Nanobody design against the glycyl-tRNA synthetase alpha subunit

The target was the alpha subunit of a gammaproteobacterial glycyl-tRNA synthetase, or possibly one domain of it: MALTDNPEVNALIDRLCAEGCTVVQEYILALESGTEHPAYAHLDTAGRRLLLAELRAIMAVYESQG

The starting nanobody, numbered sequentially along its chain, was: QVQLVESGGGSVQAGGSLRLSCAASGNISRTNVYGWFRQAPGKEREGVAALFSSISLTYYADSVKGRFTVSLDNAKNTVYLQMNSLKPEDTALYYCAALRYTGYANVMDDSSYNYWGQGTQVTVSA

Co-folded model of the target and the binder:
Amino acid sequence: MALTDNPEVNALIDRLCAEGCTVVQEYILALESGTEHPAYAHLDTAGRRLLLAELRAIMAVYESQG
Amino acid sequence: QVQLVESGGGSVQAGGSLRLSCAASGNISRTNVYGWFRQAPGKEREGVAALFSSISLTYYADSVKGRFTVSLDNAKNTVYLQMNSLKPEDTALYYCAALRYTGYANVMDDSSYNYWGQGTQVTVSA
Repeated sequence: MALTDNPEVNALIDRLCAEGCTVVQEYILALESGTEHPAYAHLDTAGRRLLLAELRAIMAVYESQG
Repeated sequence: QVQLVESGGGSVQAGGSLRLSCAASGNISRTNVYGWFRQAPGKEREGVAALFSSISLTYYADSVKGRFTVSLDNAKNTVYLQMNSLKPEDTALYYCAALRYTGYANVMDDSSYNYWGQGTQVTVSA
């Protein structure tokens, strides 16, 4: 099931989530801080906003079940 | 329950170098970012450098890019700030800080950090 309408963002979400919750939290922090990282350097502003929103939603579900 | 102890501060002439250390202890396995901050007399505390502990990412304030390098020695649980080509405007009290993500945060915003050291003074004379 696709998480977003952007296939590039969906593939990246899958890779980042496979690395674990601590890694996902650090990518969220990097995106929130406006920091460049090779993992998302190819995404434009809209793609990065979409990535951030989805990673936040994933972490929110995980923490609410906790 | 993270303790941070800075060391390595001192006085140096412009153009010189110093290396600050920040020994981290306690429950450090969940620390996401280590940050270095500084506060010069009469100024607000500002972010200098940040190091993400798991994704191997560093971030620097524009004023220190190319001169300062942050690093982590996992075996010693010690964060370093190598400061080269020091200028009088780098004079400040330098703090080490640790961030555990609990919601929205900005790694250069001191309000995002949970744990703080006592600071170490760096004085750069002309």

All structures and outcomes here came from computed predictions rather than measurements.

The first variant carried Y101F in the binder's CDR3, and its predicted affinity was about the same as that of the starting design. The tyrosine had rested against target Q25, I28 and L29 and hydrogen-bonded to target E32. Phenylalanine kept the packing but, lacking the hydroxyl, lost the bond, which suggested that the bond contributed little. The starting design was retained.

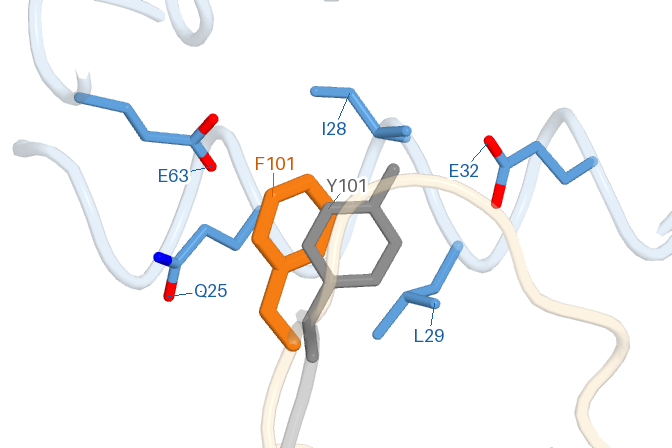
Binder replacement Y101F, with the old side chain in gray, the new one in orange and target Q25, I28, L29, E32 and E63 in blue. Throughout, dashed lines are the polar contacts of just the one model drawn; only those that persist from model to model count as bonds in the text.

S54H/N106H, in CDR2 and CDR3, was a winner for predicted binding. Binder H54 preserved the serine's hydrogen bonds to target E26 and added packing against target T22 and E26, although neighboring binder S53 lost its own bond to E26. Binder H106 touched target S33, as the asparagine had. The broader contact of the ring at 54 was a plausible source of the gain, but neither replacement was tested alone. This became the best design so far.

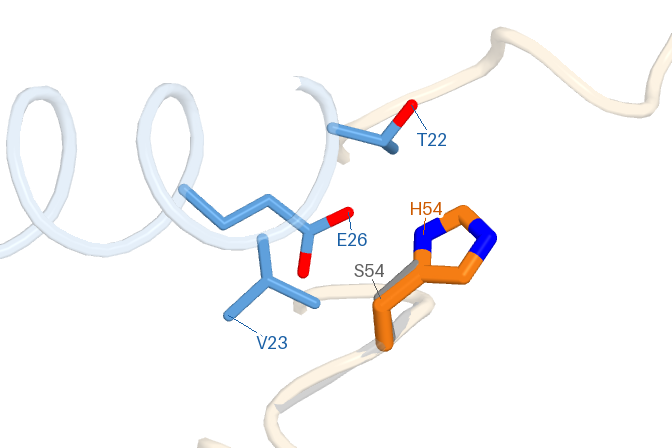
Binder S54H beside target T22, V23 and E26.

For N32Y/I55H/L57Y, spanning CDR1 and CDR2, the computed effect on binding was strongly unfavorable. Binder N32 had contacted target Q25, E26 and L29, binder I55 had nestled among target V23, E26, Y27 and H37, and binder L57 had also touched H37. The variant could not be placed reliably on the target. Its new rings may have crowded the interface, though no single one could be blamed, and all were dropped.

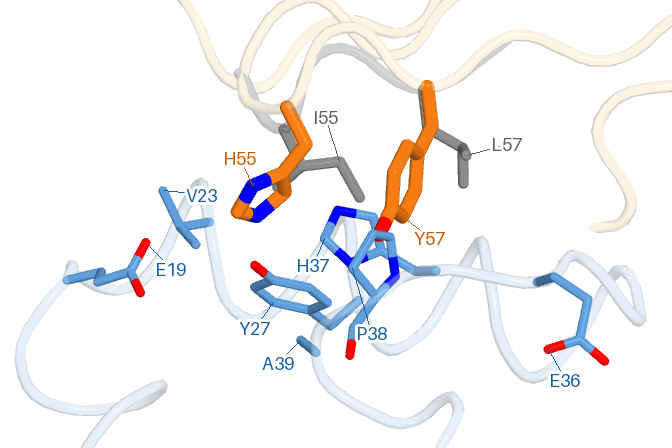
Binder I55H and L57Y, overlaid on the earlier design's pose, near target V23, Y27, E36 and H37.

With H54G in CDR2, predicted affinity fell relative to the best design so far. Glycine kept the backbone hydrogen bond to target E26 but gave up the side-chain bond and the packing against target T22 and E26. Binder F52 also lost contact with E26, while binder S53 regained its bond there. The histidine side chain therefore appeared useful, although glycine's flexibility may have added to the cost. H54 stayed.

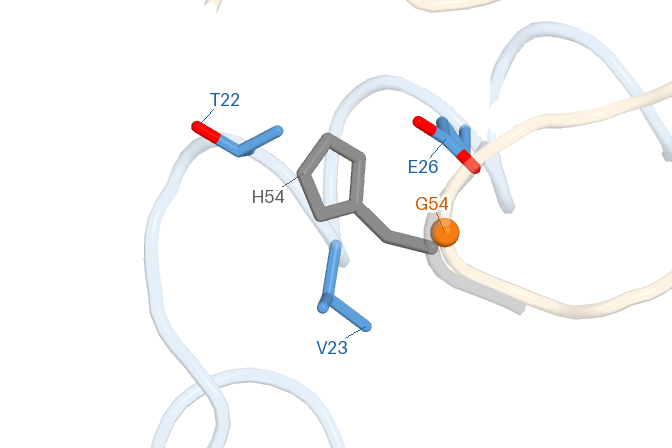
Binder H54G with target T22, V23 and E26.

Y101F, tried again with both histidines present, was neutral for modelled binding. The ring still lay against target Q25, I28 and L29, while both the packing and the hydrogen bond with target E32 disappeared. Once more the hydroxyl seemed dispensable, perhaps because water can satisfy a glutamate about as well. The tyrosine was kept.

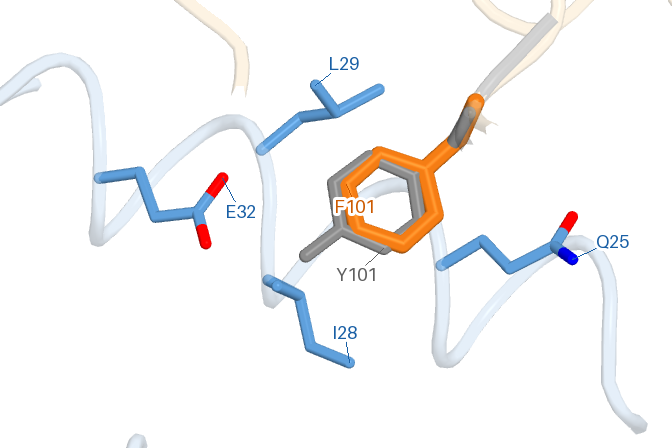
Binder Y101F beside target Q25, I28, L29 and E32.

The effect of N32S/H106G, in CDR1 and CDR3, was unfavorable for predicted binding. The shorter serine reached only target E26, losing the hydrogen bond to Q25 and the contact with L29. Glycine no longer held against target S33, and the backbone bonds from binder A105 to target E32 and from binder V107 to target S33 vanished too. A looser CDR3 could explain this, but its cost could not be separated from that of the serine. Neither replacement was adopted.

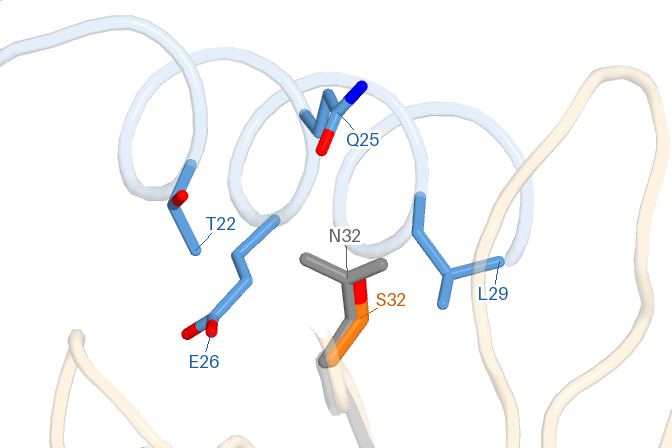
Binder N32S among target T22, Q25, E26 and L29.

Y59V, in CDR2, neither raised nor lowered the expected affinity appreciably. Valine touched target T35 as tyrosine had, suggesting that this contact did not need an aromatic ring. Elsewhere, binder N32 gained a hydrogen bond to target E26, and binder I55 lost its backbone bond to target H37. The best design so far was unchanged.

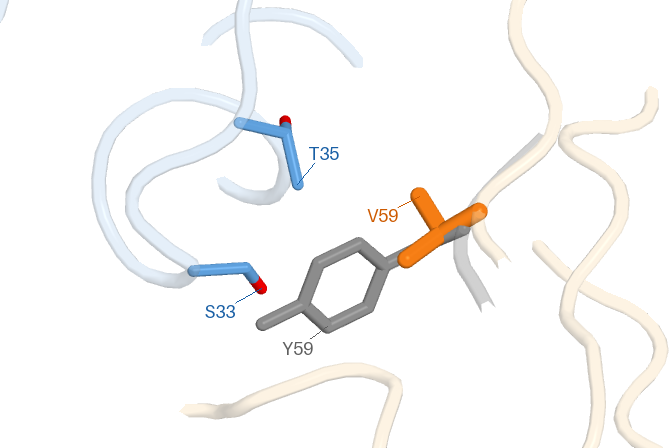
Binder Y59V near target S33 and T35.

I55T, also in CDR2, was a heavy loser for predicted binding. Isoleucine had fitted against target V23, E26, Y27 and H37, with backbone hydrogen bonds to E26 and H37, whereas threonine yielded no dependable model of the complex. Threonine branches at the same carbon but is smaller and polar, so this patch seemed to need more nonpolar surface. I55 was retained.

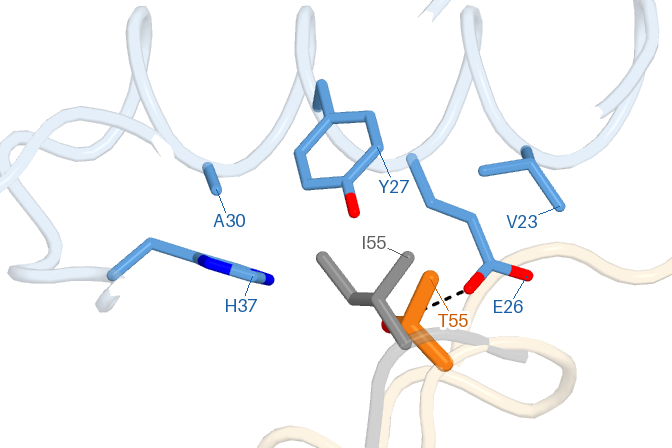
Binder I55T among target V23, E26, Y27, A30 and H37.

For I55D, the modelled effect on binding was severely unfavorable. Again no convincing bound arrangement emerged to replace the isoleucine's contacts. In the earlier geometry, aspartate would have brought a negative charge into a partly nonpolar patch next to target E26. Charge repulsion and the cost of shedding water were both likely penalties, and the variant was set aside.

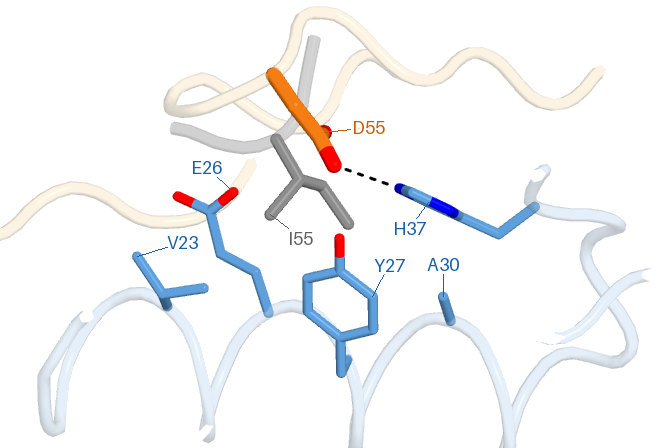
Binder I55D with target V23, E26, Y27, A30 and H37.

With T31D in CDR1, predicted affinity dropped far below that of the best design so far. The threonine had only grazed target E26, and the variant's position on the target was uncertain, so the contacts did not explain the size of the loss. Repulsion from E26 or a change in loop shape was possible. T31 stayed.

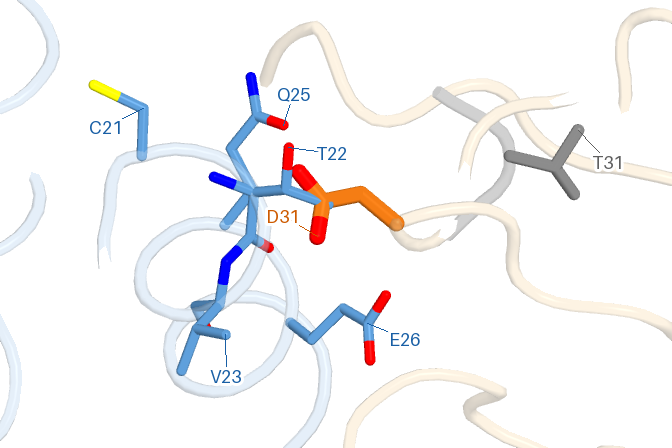
Binder T31D, superimposed on the earlier design's pose, near target T22, Q25 and E26.

The CDR2 combination F52N/H54A/I55L lost by a wide margin in computed binding. Binder F52 had covered target E26, L29 and A30, while binder H54 and I55 had gripped E26 and its surroundings. No trustworthy complex was obtained. Removing two rings while reshaping position 55 probably left the loop too little surface against the target helix, although the individual costs were unresolved. None was carried forward.

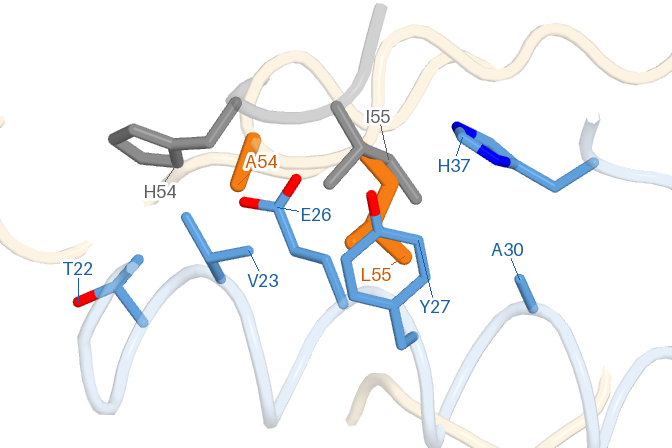
Binder I55L and H54A, placed on the earlier design's pose, with target T22, V23, E26, Y27 and H37.

The predicted effect of I55L/Y59M, both in CDR2, was unfavorable for binding. Leucine still met target E26, Y27 and H37 but lost the contact with V23 and the backbone bond to H37. Methionine only brushed target S33 and T35. That the complex persisted suggested leucine was more tolerable at 55 than the polar residues, but either its different branching or the looser contact at 59 could have caused the decline. The pair was discarded.

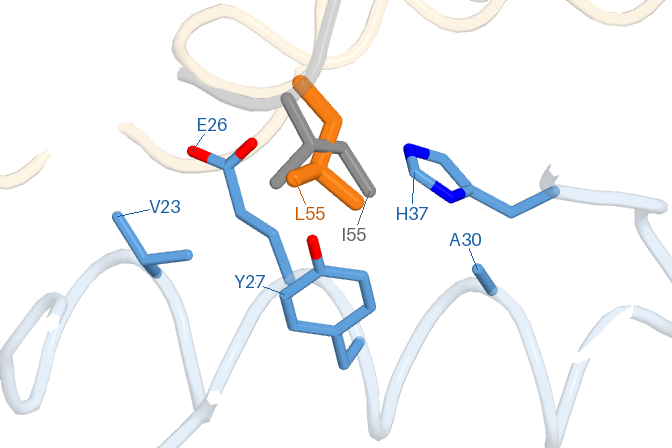
Binder I55L among target V23, E26, Y27, A30 and H37.

I55Y/A105V, in CDR2 and CDR3, sharply lowered the expected affinity. Binder I55 had occupied the patch by target Y27 and H37, and binder A105 had made a backbone hydrogen bond to target E32. The variant had no reliable placement from which to read new contacts. Tyrosine may have been too bulky for the isoleucine's space, though valine could also have disturbed CDR3. Neither was kept.

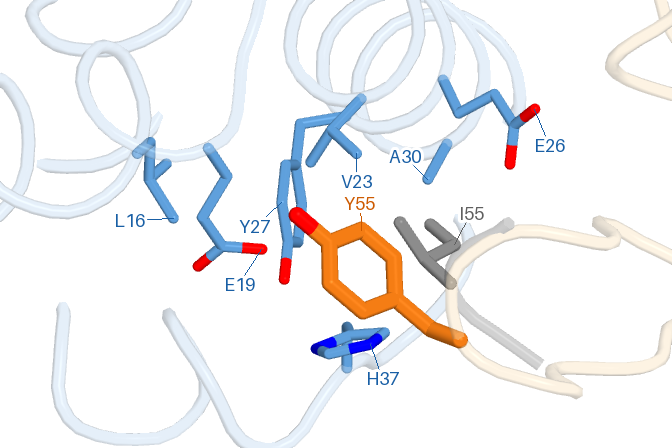
Binder I55Y, overlaid on the earlier design's pose, near target V23, E26, Y27, A30 and H37.

N32R/F52W/S53R, across CDR1 and CDR2, came out a winner for predicted binding. Binder R32 kept the hydrogen bond to target Q25 and stretched along T22, Q25, E26 and L29. Binder W52 exchanged contact with target L29 for T35 and hydrogen-bonded to the backbone of target E26, something a phenylalanine ring cannot do. Binder R53, like the serine, scarcely reached E26. Added positive charge near that glutamate may have helped alongside the new contacts, but the credit belonged to the set, which joined the best design so far.

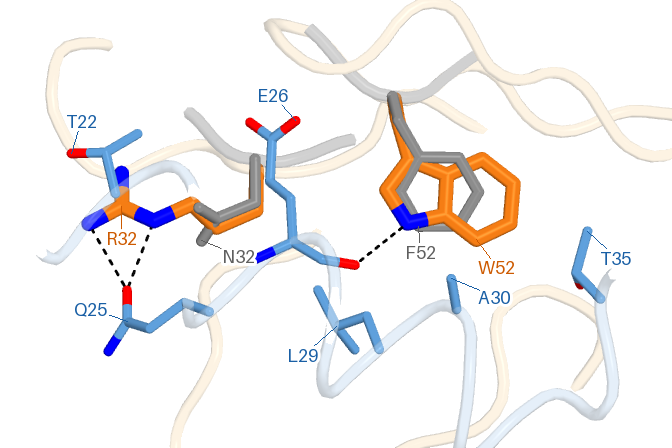
Binder N32R and F52W with target T22, Q25, E26, L29, A30 and T35.

For R32K/A105N, in CDR1 and CDR3, the computed effect on binding was unfavorable. Lysine reproduced the arginine's contacts, and asparagine kept the backbone bond to target E32 while adding contact with target L29. Binder Y101 lost its packing and hydrogen bond with target E32, but a similar loss had cost nothing evident in Y101F. The contacts thus offered no clear explanation, and the pair was not adopted.

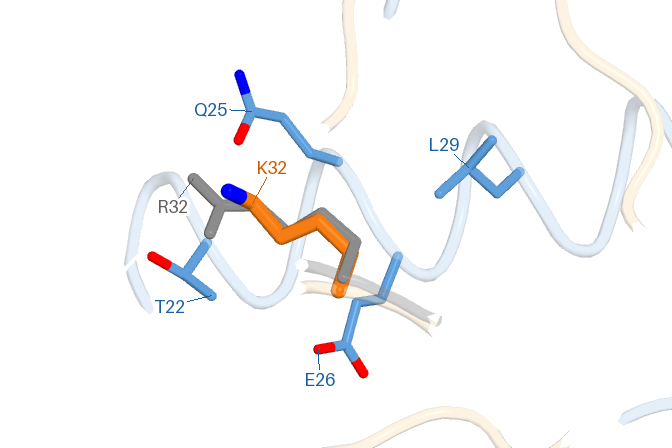
Binder R32K beside target T22, Q25, E26 and L29.

With L99T in CDR3, predicted affinity was far lower than in the best design so far. Leucine had leaned on target L29, whereas the shorter, more polar threonine made no lasting target contact. Binder Y101 also lost its contact with L29 and its bond to target E32, and binder Y59 came away from target T35. These wider losses suggested that L99 supported the surrounding interface as well as making its own hydrophobic contact. It was retained.

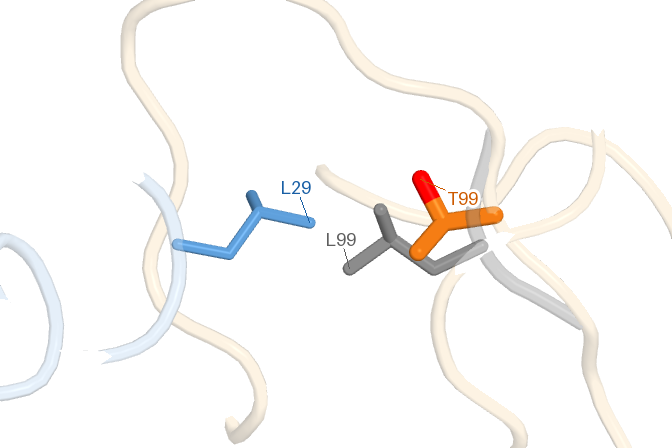
Binder L99T next to target L29.

W52G/I55K, in CDR2, was a major loser for modelled binding. The tryptophan had spanned target E26, A30 and T35, and the isoleucine had by now settled against target E26, Y27 and H37. With both replaced, no credible bound structure was found. Losing a large ring and putting a charge at a position that seemed to prefer hydrocarbon were both plausible causes. The best design so far stood.

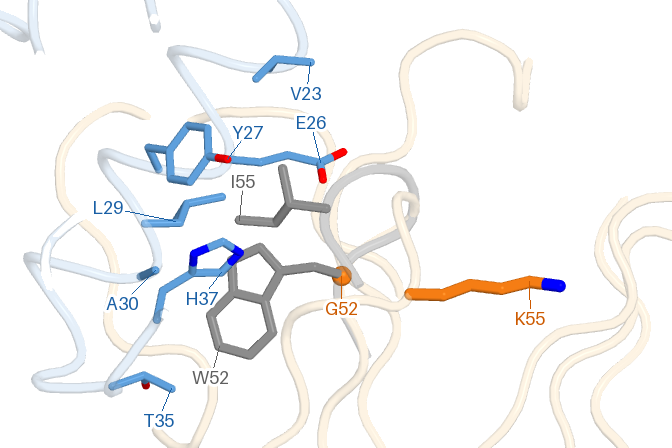
Binder I55K and W52G, superimposed on the earlier design's pose, with target E26, Y27, A30, T35 and H37.

The effect of A105Q, in CDR3, was favorable for predicted binding. Glutamine preserved the backbone bond to target E32 and reached target L29. Binder W52 also gained contact with L29, binder L57 with target A30, and binder Y104 formed a backbone bond to target E32. In exchange, binder Y101 let go of E32 and binder H106 lost a bond to the backbone of target S33. Asparagine had also reached L29, in the unsuccessful pairing with R32K, so the benefit may have come from the wider adjustment. Q105 was carried forward.

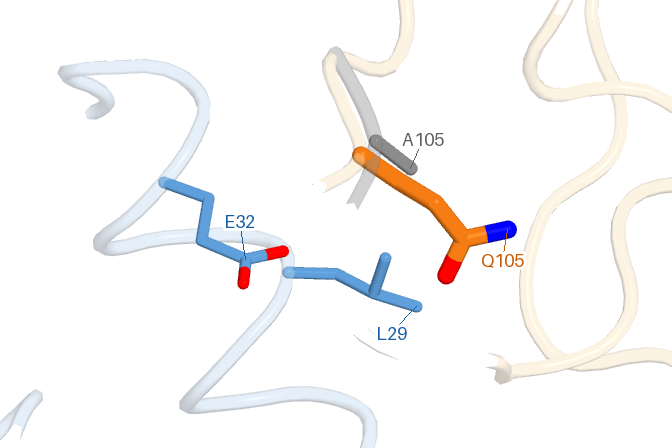
Binder A105Q with target L29 and E32.

Y101G, in CDR3, greatly lowered the predicted affinity. The tyrosine had lain across target Q25, I28, L29 and M59, whereas glycine only skimmed Q25, and binder Y104 lost its backbone bond to target E32. Read with the neutral Y101F variants, this pointed to the ring as the valuable part of the residue. Y101 stayed.

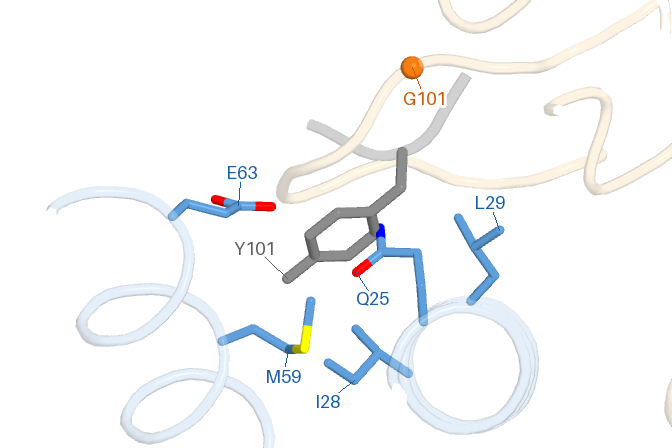
Binder Y101G among target Q25, I28, L29, M59 and E63.

The overall best design carried N32R/F52W/S53R/S54H/A105Q/N106H. It was predicted to bind far better than the starting design, and its interface was modelled with confidence.

Its sequence was: QVQLVESGGGSVQAGGSLRLSCAASGNISRTRVYGWFRQAPGKEREGVAALWRHISLTYYADSVKGRFTVSLDNAKNTVYLQMNSLKPEDTALYYCAALRYTGYQHVMDDSSYNYWGQGTQVTVSA

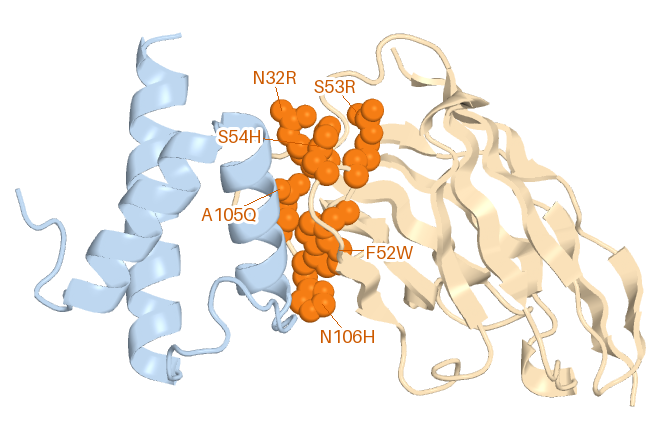
The whole final complex, with the target in pale blue, the binder in pale orange and the side chains that differ from the start as orange spheres.

The predictions favored a binder that covered the target's helical stretch from T22 to S33, surrounding E26 with hydrogen-bonding partners and L29 with close packing. In CDR2, they favored isoleucine at 55 against target E26, Y27 and H37, and every variant that replaced it fared worse. Histidine at binder 54 supplied both packing and hydrogen bonds at E26. Tryptophan at binder 52 and arginines at binder 32 and 53 were favored as a group, with W52 and R32 making the substantial contacts.

In CDR3, the predictions favored leucine at 99 against target L29, an aromatic ring at 101 across target Q25, I28 and L29, and glutamine at 105. Backbone hydrogen bonds from binder Y104, Q105 and V107 tied this loop to target E32 and S33. The hydroxyl of binder Y101 and the ring of binder Y59 appeared optional in the designs where they were tested.

The changes to avoid, by the same predictions, were acidic residues at binder 31 or 55 near target E26, small polar residues at binder 55 or 99, and glycine in place of the rings at binder 54 or 101. Rings or lysine at binder 55, small residues at 52 and glycine at 106 were also disfavored, though only in combinations that left their individual effects uncertain.